A protein surface that mixes aromatic rings, charged side chains and exposed backbone poses a chemical problem: a binder must cover the oily parts while supplying partners for the polar groups it takes away from water. The target here, a Rap1a immunity protein domain-containing protein from Phenylobacterium, presents such a surface.

Target sequence: MLWLMALTVVTALPPPVPTHPGFVDAAQLAAICSADGPEAEGPRALCLGYVTGAVDQLLARVPGRRPATVCPPADLTPKAAVDAVMRYARFAATGKGIGAADFVRFALERAYPCPVDRSRR

The starting binder is a nanobody of 125 residues: DVQLVESGGGLVQPGGSLRLSCAASGRTSSIYTMGWFRQAPGKEREFVVAIFGGDQTIDAVSLEGRFTISRDNAKNTVYLQINSLRPEDTAVYYCASSDDEGRSLLLDAEDYDYWGQGTLVTVSS

Structure prediction before any mutation:
């Protein structure tokens, strides 16, 4: 039925540009960061490695990039960053479509907001 | 500016379901995030759920997944589906939007630029 082509166009259009969702999603990160017990050494090391890598990328300066939204202290430790992610995970559940890097950013934005909040734009 | 209008509130029985709508108008192409908050009598406004970017969503852990947000971009409208309603869900529900792509705290009312008037949901015991 020729209407199938019209229905496909109306009902099934993807987002403008599909992007790779990242290798780790927020739920996977939350699980590995929350691991405990005798088998937790591996998952905890993965958590630390991922979070520190994501934070390093988040804090990297890129010309023309929007103003920073995360302002941690100069002596931020890897443990403190993981703690911020774990605290955020206790309050926010991910529905779908949230990558781990975004989840780390959200957690750090909450824990270490930049000074002077512009309430409206 | 952006204007937000909620609808769909009312009186419902425990265990029931309700769908709220929030229609956006005005400068809607600038909207990055839309979310729902609620305020029960004598309580502070609290985060319920938000949708941002494409169709990424985040919801409050305390609500146990009973609240689902969806979006119809053709109508500039978001919906809040509330299932398994409980008396403690009685509140004024507010729709909010933010233009700010770089600040996705999503949980704090201060991060939202525009607000609707609210719609009352009453769950009778």

Numbering runs sequentially along each chain rather than by an antibody scheme, and CDR1 to CDR3 are the nanobody's variable loops. Every structure and effect on binding described here is computed, not measured in a laboratory. Each variant is made from, and compared with, the best design so far, called the parent.

## Variant 1: S104N and L107W

With S104N and L107W in CDR3, predicted affinity sinks below the parent's. A small hydroxyl gives way to an amide, and leucine to a bulky indole. Neither design can be placed reliably on the target, so contacts cannot explain the loss.

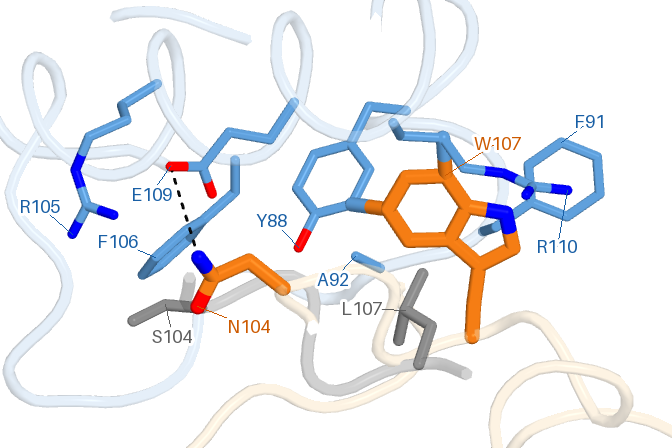
S104N and L107W near target Tyr88, Phe91, Phe106 and Glu109, with old side chains in gray, new ones in orange and target residues in blue. Each close-up shows one of several predicted models, with close polar atoms joined by dashes; only those that persist from model to model count as bonds in the text.

## Variant 2: E101D

Consider E101D, which neither raises nor lowers the computed affinity appreciably. The mutation shortens a CDR3 side chain by one methylene and preserves its negative charge. The binding geometry remains uncertain, and the starting design stays the parent.

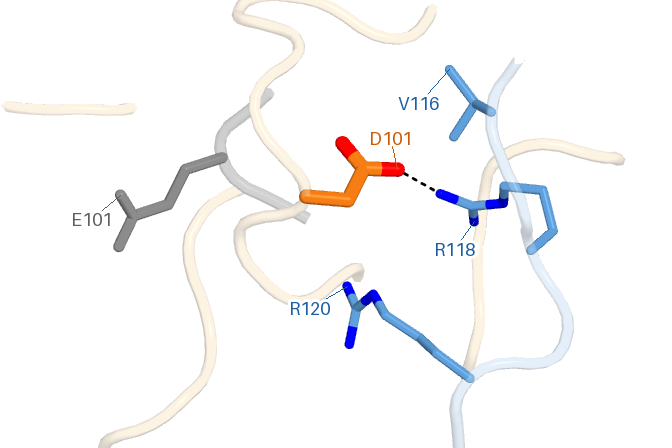
E101D near target Val116, Arg118 and Arg120, with the old binder laid onto the new pose.

## Variant 3: D113W

For the D113W variant, binding is predicted to improve. An indole replaces a carboxylate near the end of CDR3, and the nanobody now takes up a defined position on the target. Binder Trp113 makes no consistent contact there, so no direct interaction accounts for the gain. D113W is carried forward.

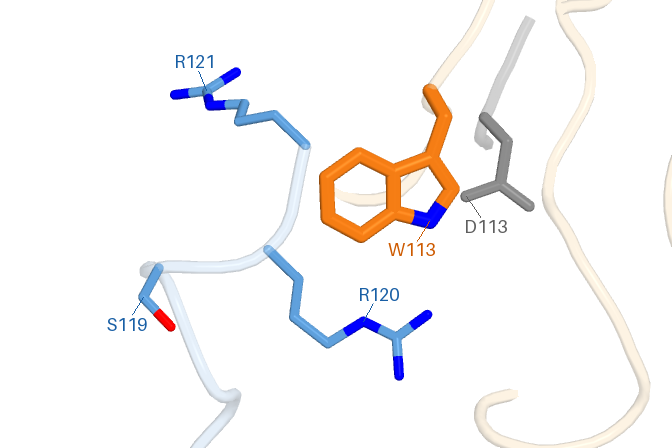
D113W with target Ser119, Arg120 and Arg121.

## Variant 4: D108N

Variant D108N has a lower modelled affinity than its parent. In the parent, Asp108 of CDR3 forms a salt bridge with target Arg110. Asparagine has nearly the same shape but no charge, and the variant has no dependable placement. This suggests that the charge itself matters, and Asp108 stays.

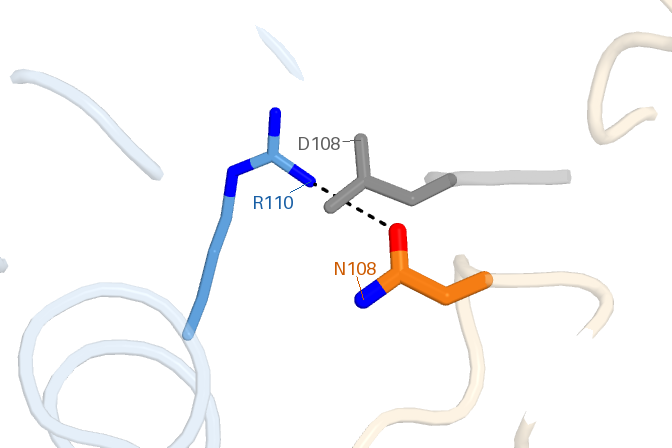
D108N with target Arg110.

## Variant 5: T57K

The mutation T57K is predicted to be strongly destabilizing for binding. Thr57 in CDR2 hydrogen bonds through its backbone to the backbone of target Gly95 and Lys96, and its hydroxyl also reaches the Lys96 backbone. With lysine, no clear binding geometry remains. A positive charge close to target Lys96 is a plausible cause.

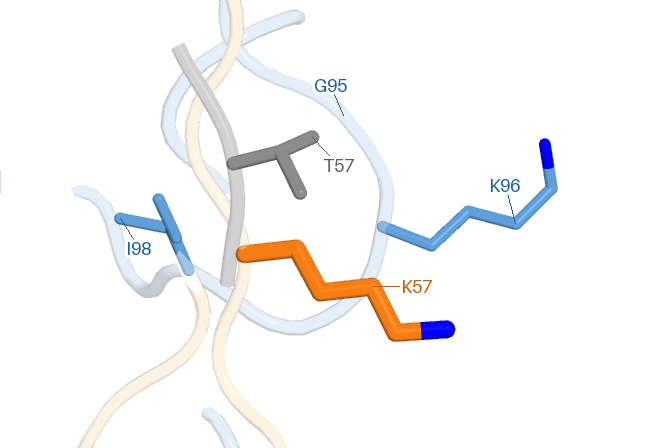
T57K with target Gly95, Lys96 and Ile98.

## Variant 6: T57H and D108E

Set against the parent, the variant with T57H and D108E comes out far behind in predicted affinity. Histidine puts a rigid ring where binder Thr57 meets the target backbone, while glutamate lengthens the side chain that pairs with target Arg110. The complex becomes uncertain, and either mutation, or both, could be responsible.

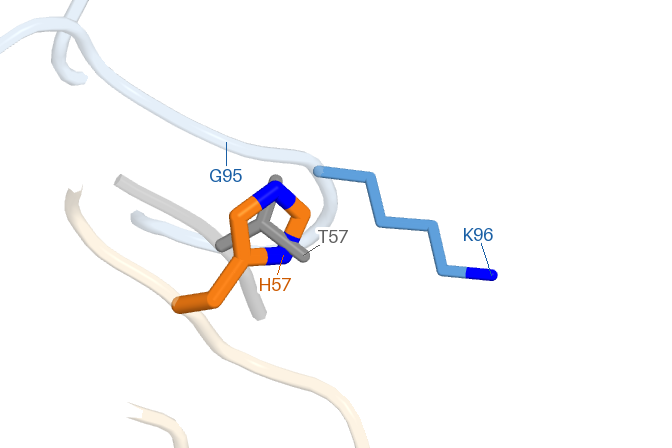
T57H with target Gly95 and Lys96.

## Variant 7: L106Y

The L106Y variant's affinity is expected to fall below the parent's. Leu106 in CDR3 only grazes target Phe106, so a larger side chain might seem able to add contact. Yet with tyrosine the nanobody has no settled position, perhaps because the broad ring or its hydroxyl is hard to accommodate.

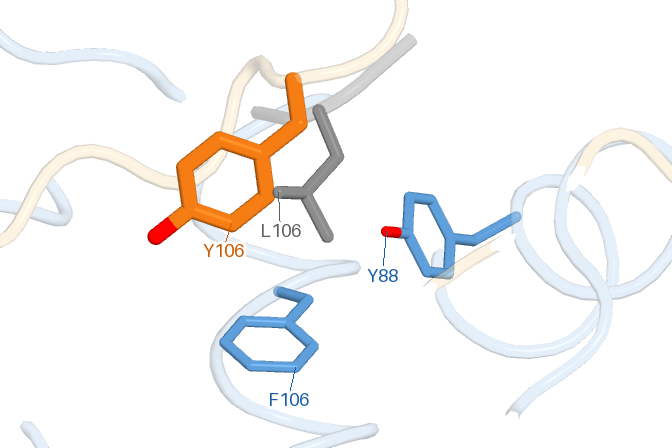
L106Y with target Tyr88 and Phe106.

## Variant 8: R103L and S104M

Consider R103L with S104M, a pair that lowers the computed affinity. In the parent's CDR3, Arg103 hydrogen bonds to the backbone of target Cys114 and rests against target Val116. Binder Ser104 hydrogen bonds to target Arg105, touches target Phe106, and bonds through its backbone to target Glu109. The variant cannot be positioned with confidence. Its nonpolar replacements probably forfeit the side-chain hydrogen bonds, although their separate effects are unknown.

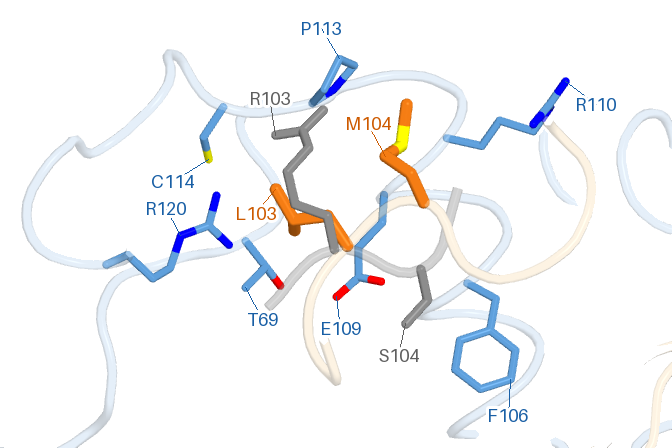
R103L and S104M with target Thr69, Phe106, Glu109 and Cys114.

## Variant 9: D59F and L107V

With D59F and L107V, modelled binding improves. In CDR2, Phe59 keeps the backbone hydrogen bond that aspartate makes with target Ala93 and adds packing against target Gly95. In CDR3, Val107 retains leucine's contacts with target Tyr88 and Arg110 but exchanges Ala92 for Phe91, and the nanobody shifts on the target. A better nonpolar fit may explain the gain, though neither mutation can be credited alone. Both are carried forward.

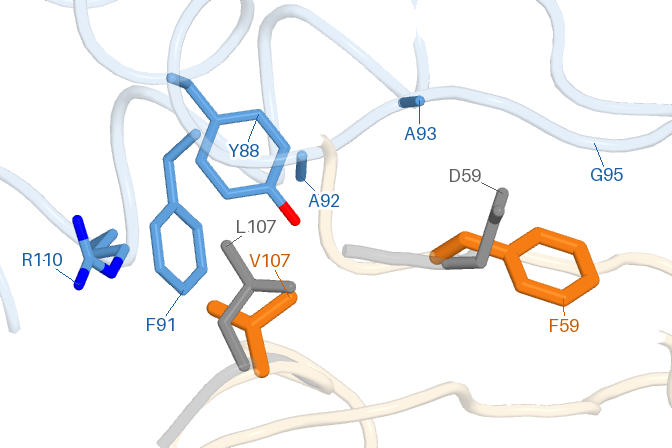
D59F and L107V with target Tyr88, Phe91, Ala93, Gly95 and Arg110, the old binder laid onto the new pose.

## Variant 10: F59I

Variant F59I has a predicted affinity similar to the parent's. Isoleucine preserves the backbone hydrogen bond with target Ala93 and leans on that residue instead of Gly95. Elsewhere, binder Leu105 loses contact with target Glu109. An aromatic ring thus appears dispensable at binder position 59, but with no gain from the exchange, Phe59 stays.

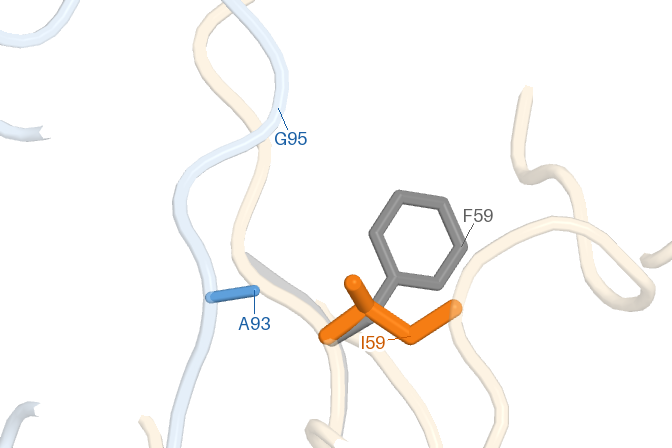
F59I with target Ala93 and Gly95.

## Variant 11: G53Y

G53Y is computed to destabilize binding. Gly53 in CDR2 brushes target Pro14, Pro15 and Val17, whereas the tyrosine finds no lasting partner. The nanobody moves, and its Leu106 loses contact with target Phe106. Added bulk in one loop may therefore disturb packing made by another.

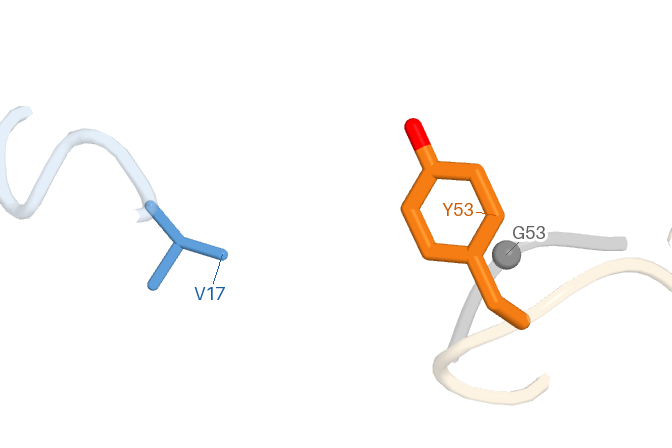
G53Y with target Val17.

## Variant 12: T28A and G54S

The variant with T28A and G54S finishes far behind the parent in modelled affinity. Thr28 in CDR1 lightly touches target Val10 and Ala12, and Gly54 in CDR2 skims target Pro15, Pro16 and Val17. Such slight contacts hardly explain why the variant loses its defined placement. Gly54 may permit a backbone turn that serine disfavors, but the effect of T28A cannot be separated out.

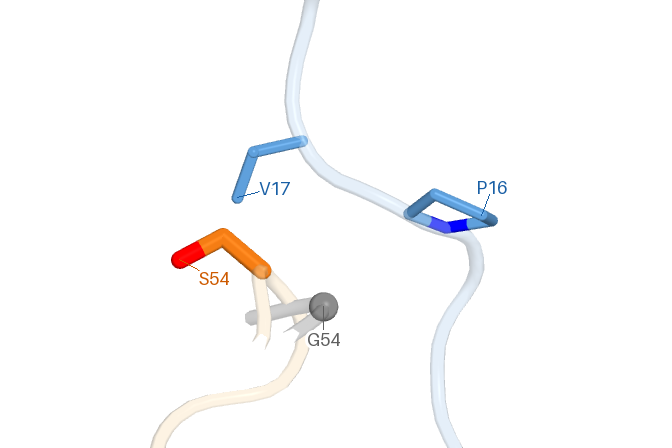
G54S with target Pro16 and Val17, the variant laid onto the earlier design's pose.

## Variant 13: I58Q

The I58Q variant's predicted affinity drops far below the parent's. Ile58 in CDR2 lies against target Ile98, hydrocarbon against hydrocarbon. With glutamine, no reliable complex emerges. A likely reason is that the amide would have to shed water beside a side chain that offers no hydrogen bonds in return.

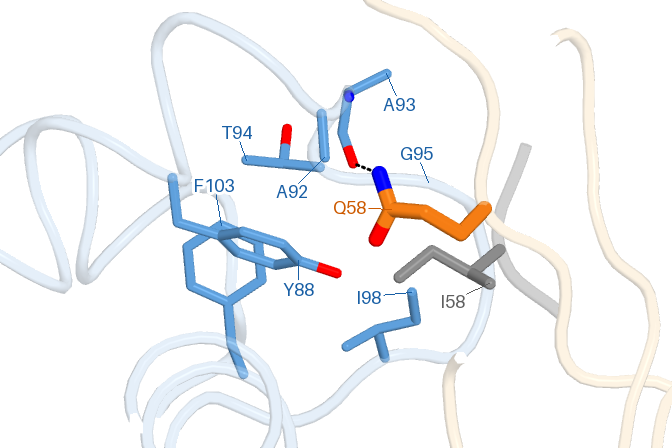
I58Q with target Tyr88, Ala92, Thr94 and Ile98.

## Variant 14: E101D

Consider E101D again: in the present parent, it raises the computed affinity. Neither glutamate nor aspartate at this CDR3 position holds a steady contact with the target, and although the nanobody shifts, the contacts leave the gain unexplained. The same mutation is neutral in the starting design, so its effect appears to depend on the surrounding sequence. E101D is carried forward.

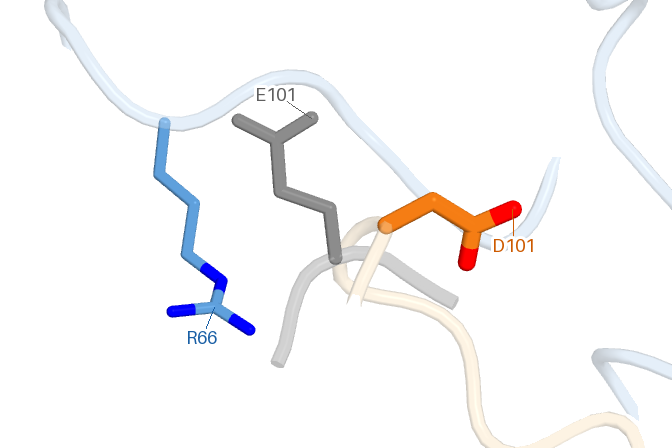
E101D with target Arg66.

## Variant 15: T57M

For the T57M variant, predicted binding improves greatly. Met57 keeps the backbone hydrogen bond with target Gly95 but gives up threonine's bonds to target Lys96. Binder Ile58 gains contact with target Thr94, while binder Gln56 loses its hydrogen bond and packing with target Gly97, and binder Phe59 leaves target Gly95.

These changes do not obviously add up to a large gain. They do show that the threonine hydroxyl is dispensable, so its loss alone is unlikely to explain T57K. A neutral, flexible chain may let CDR2 settle in a way that charged lysine, and possibly rigid histidine, cannot. T57M is kept.

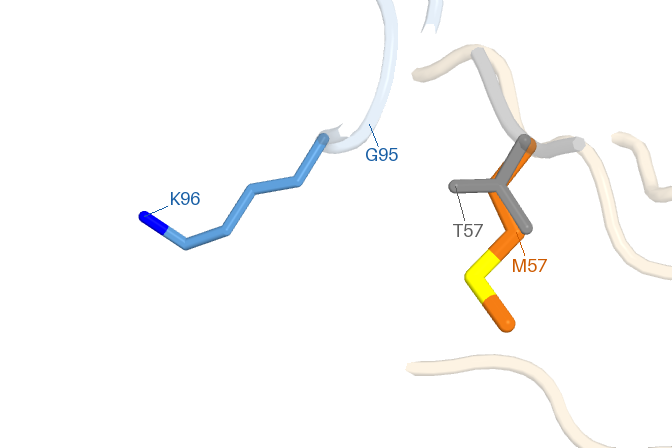
T57M with target Gly95 and Lys96.

## What the target asks of a binder

The best design carries T57M, D59F, E101D, L107V and D113W, and is predicted to bind far better than the starting nanobody.

Final sequence: DVQLVESGGGLVQPGGSLRLSCAASGRTSSIYTMGWFRQAPGKEREFVVAIFGGDQMIFAVSLEGRFTISRDNAKNTVYLQINSLRPEDTAVYYCASSDDDGRSLLVDAEDYWYWGQGTLVTVSS

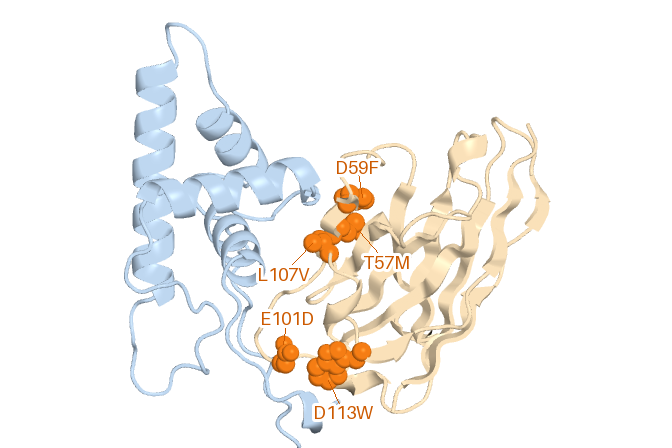
The final complex, with the target in pale blue, the binder in pale orange and side chains that differ from the start as orange spheres.

The predictions favor a binder that pairs backbone with backbone and surrounds those hydrogen bonds with nonpolar side chains. Binder Met57, Phe59 and Val61 bond to target Gly95, Ala93 and Phe91, respectively, while binder Ile58 sits against target Tyr88, Ala92 and Thr94. Methionine is the best residue tried at binder position 57, isoleucine is preferred to glutamine at 58, and either phenylalanine or isoleucine serves at 59. Binder Phe47 covers target Phe91, and binder Phe52 meets target Ile98 and Phe106, though no variant tests either position.

In CDR3, the predictions favor a small hydrogen-bonding serine at 104, aliphatic side chains at 106 and 107 against the target's aromatic rings, and aspartate at 108 opposite target Arg110. Tryptophan at 113, which in the final complex lies against target Arg121, and aspartate at 101 help for less evident reasons. The predictions disfavor a positive charge at binder position 57, a polar amide at 58, tyrosine at 53 or 106, and loss of the negative charge at 108.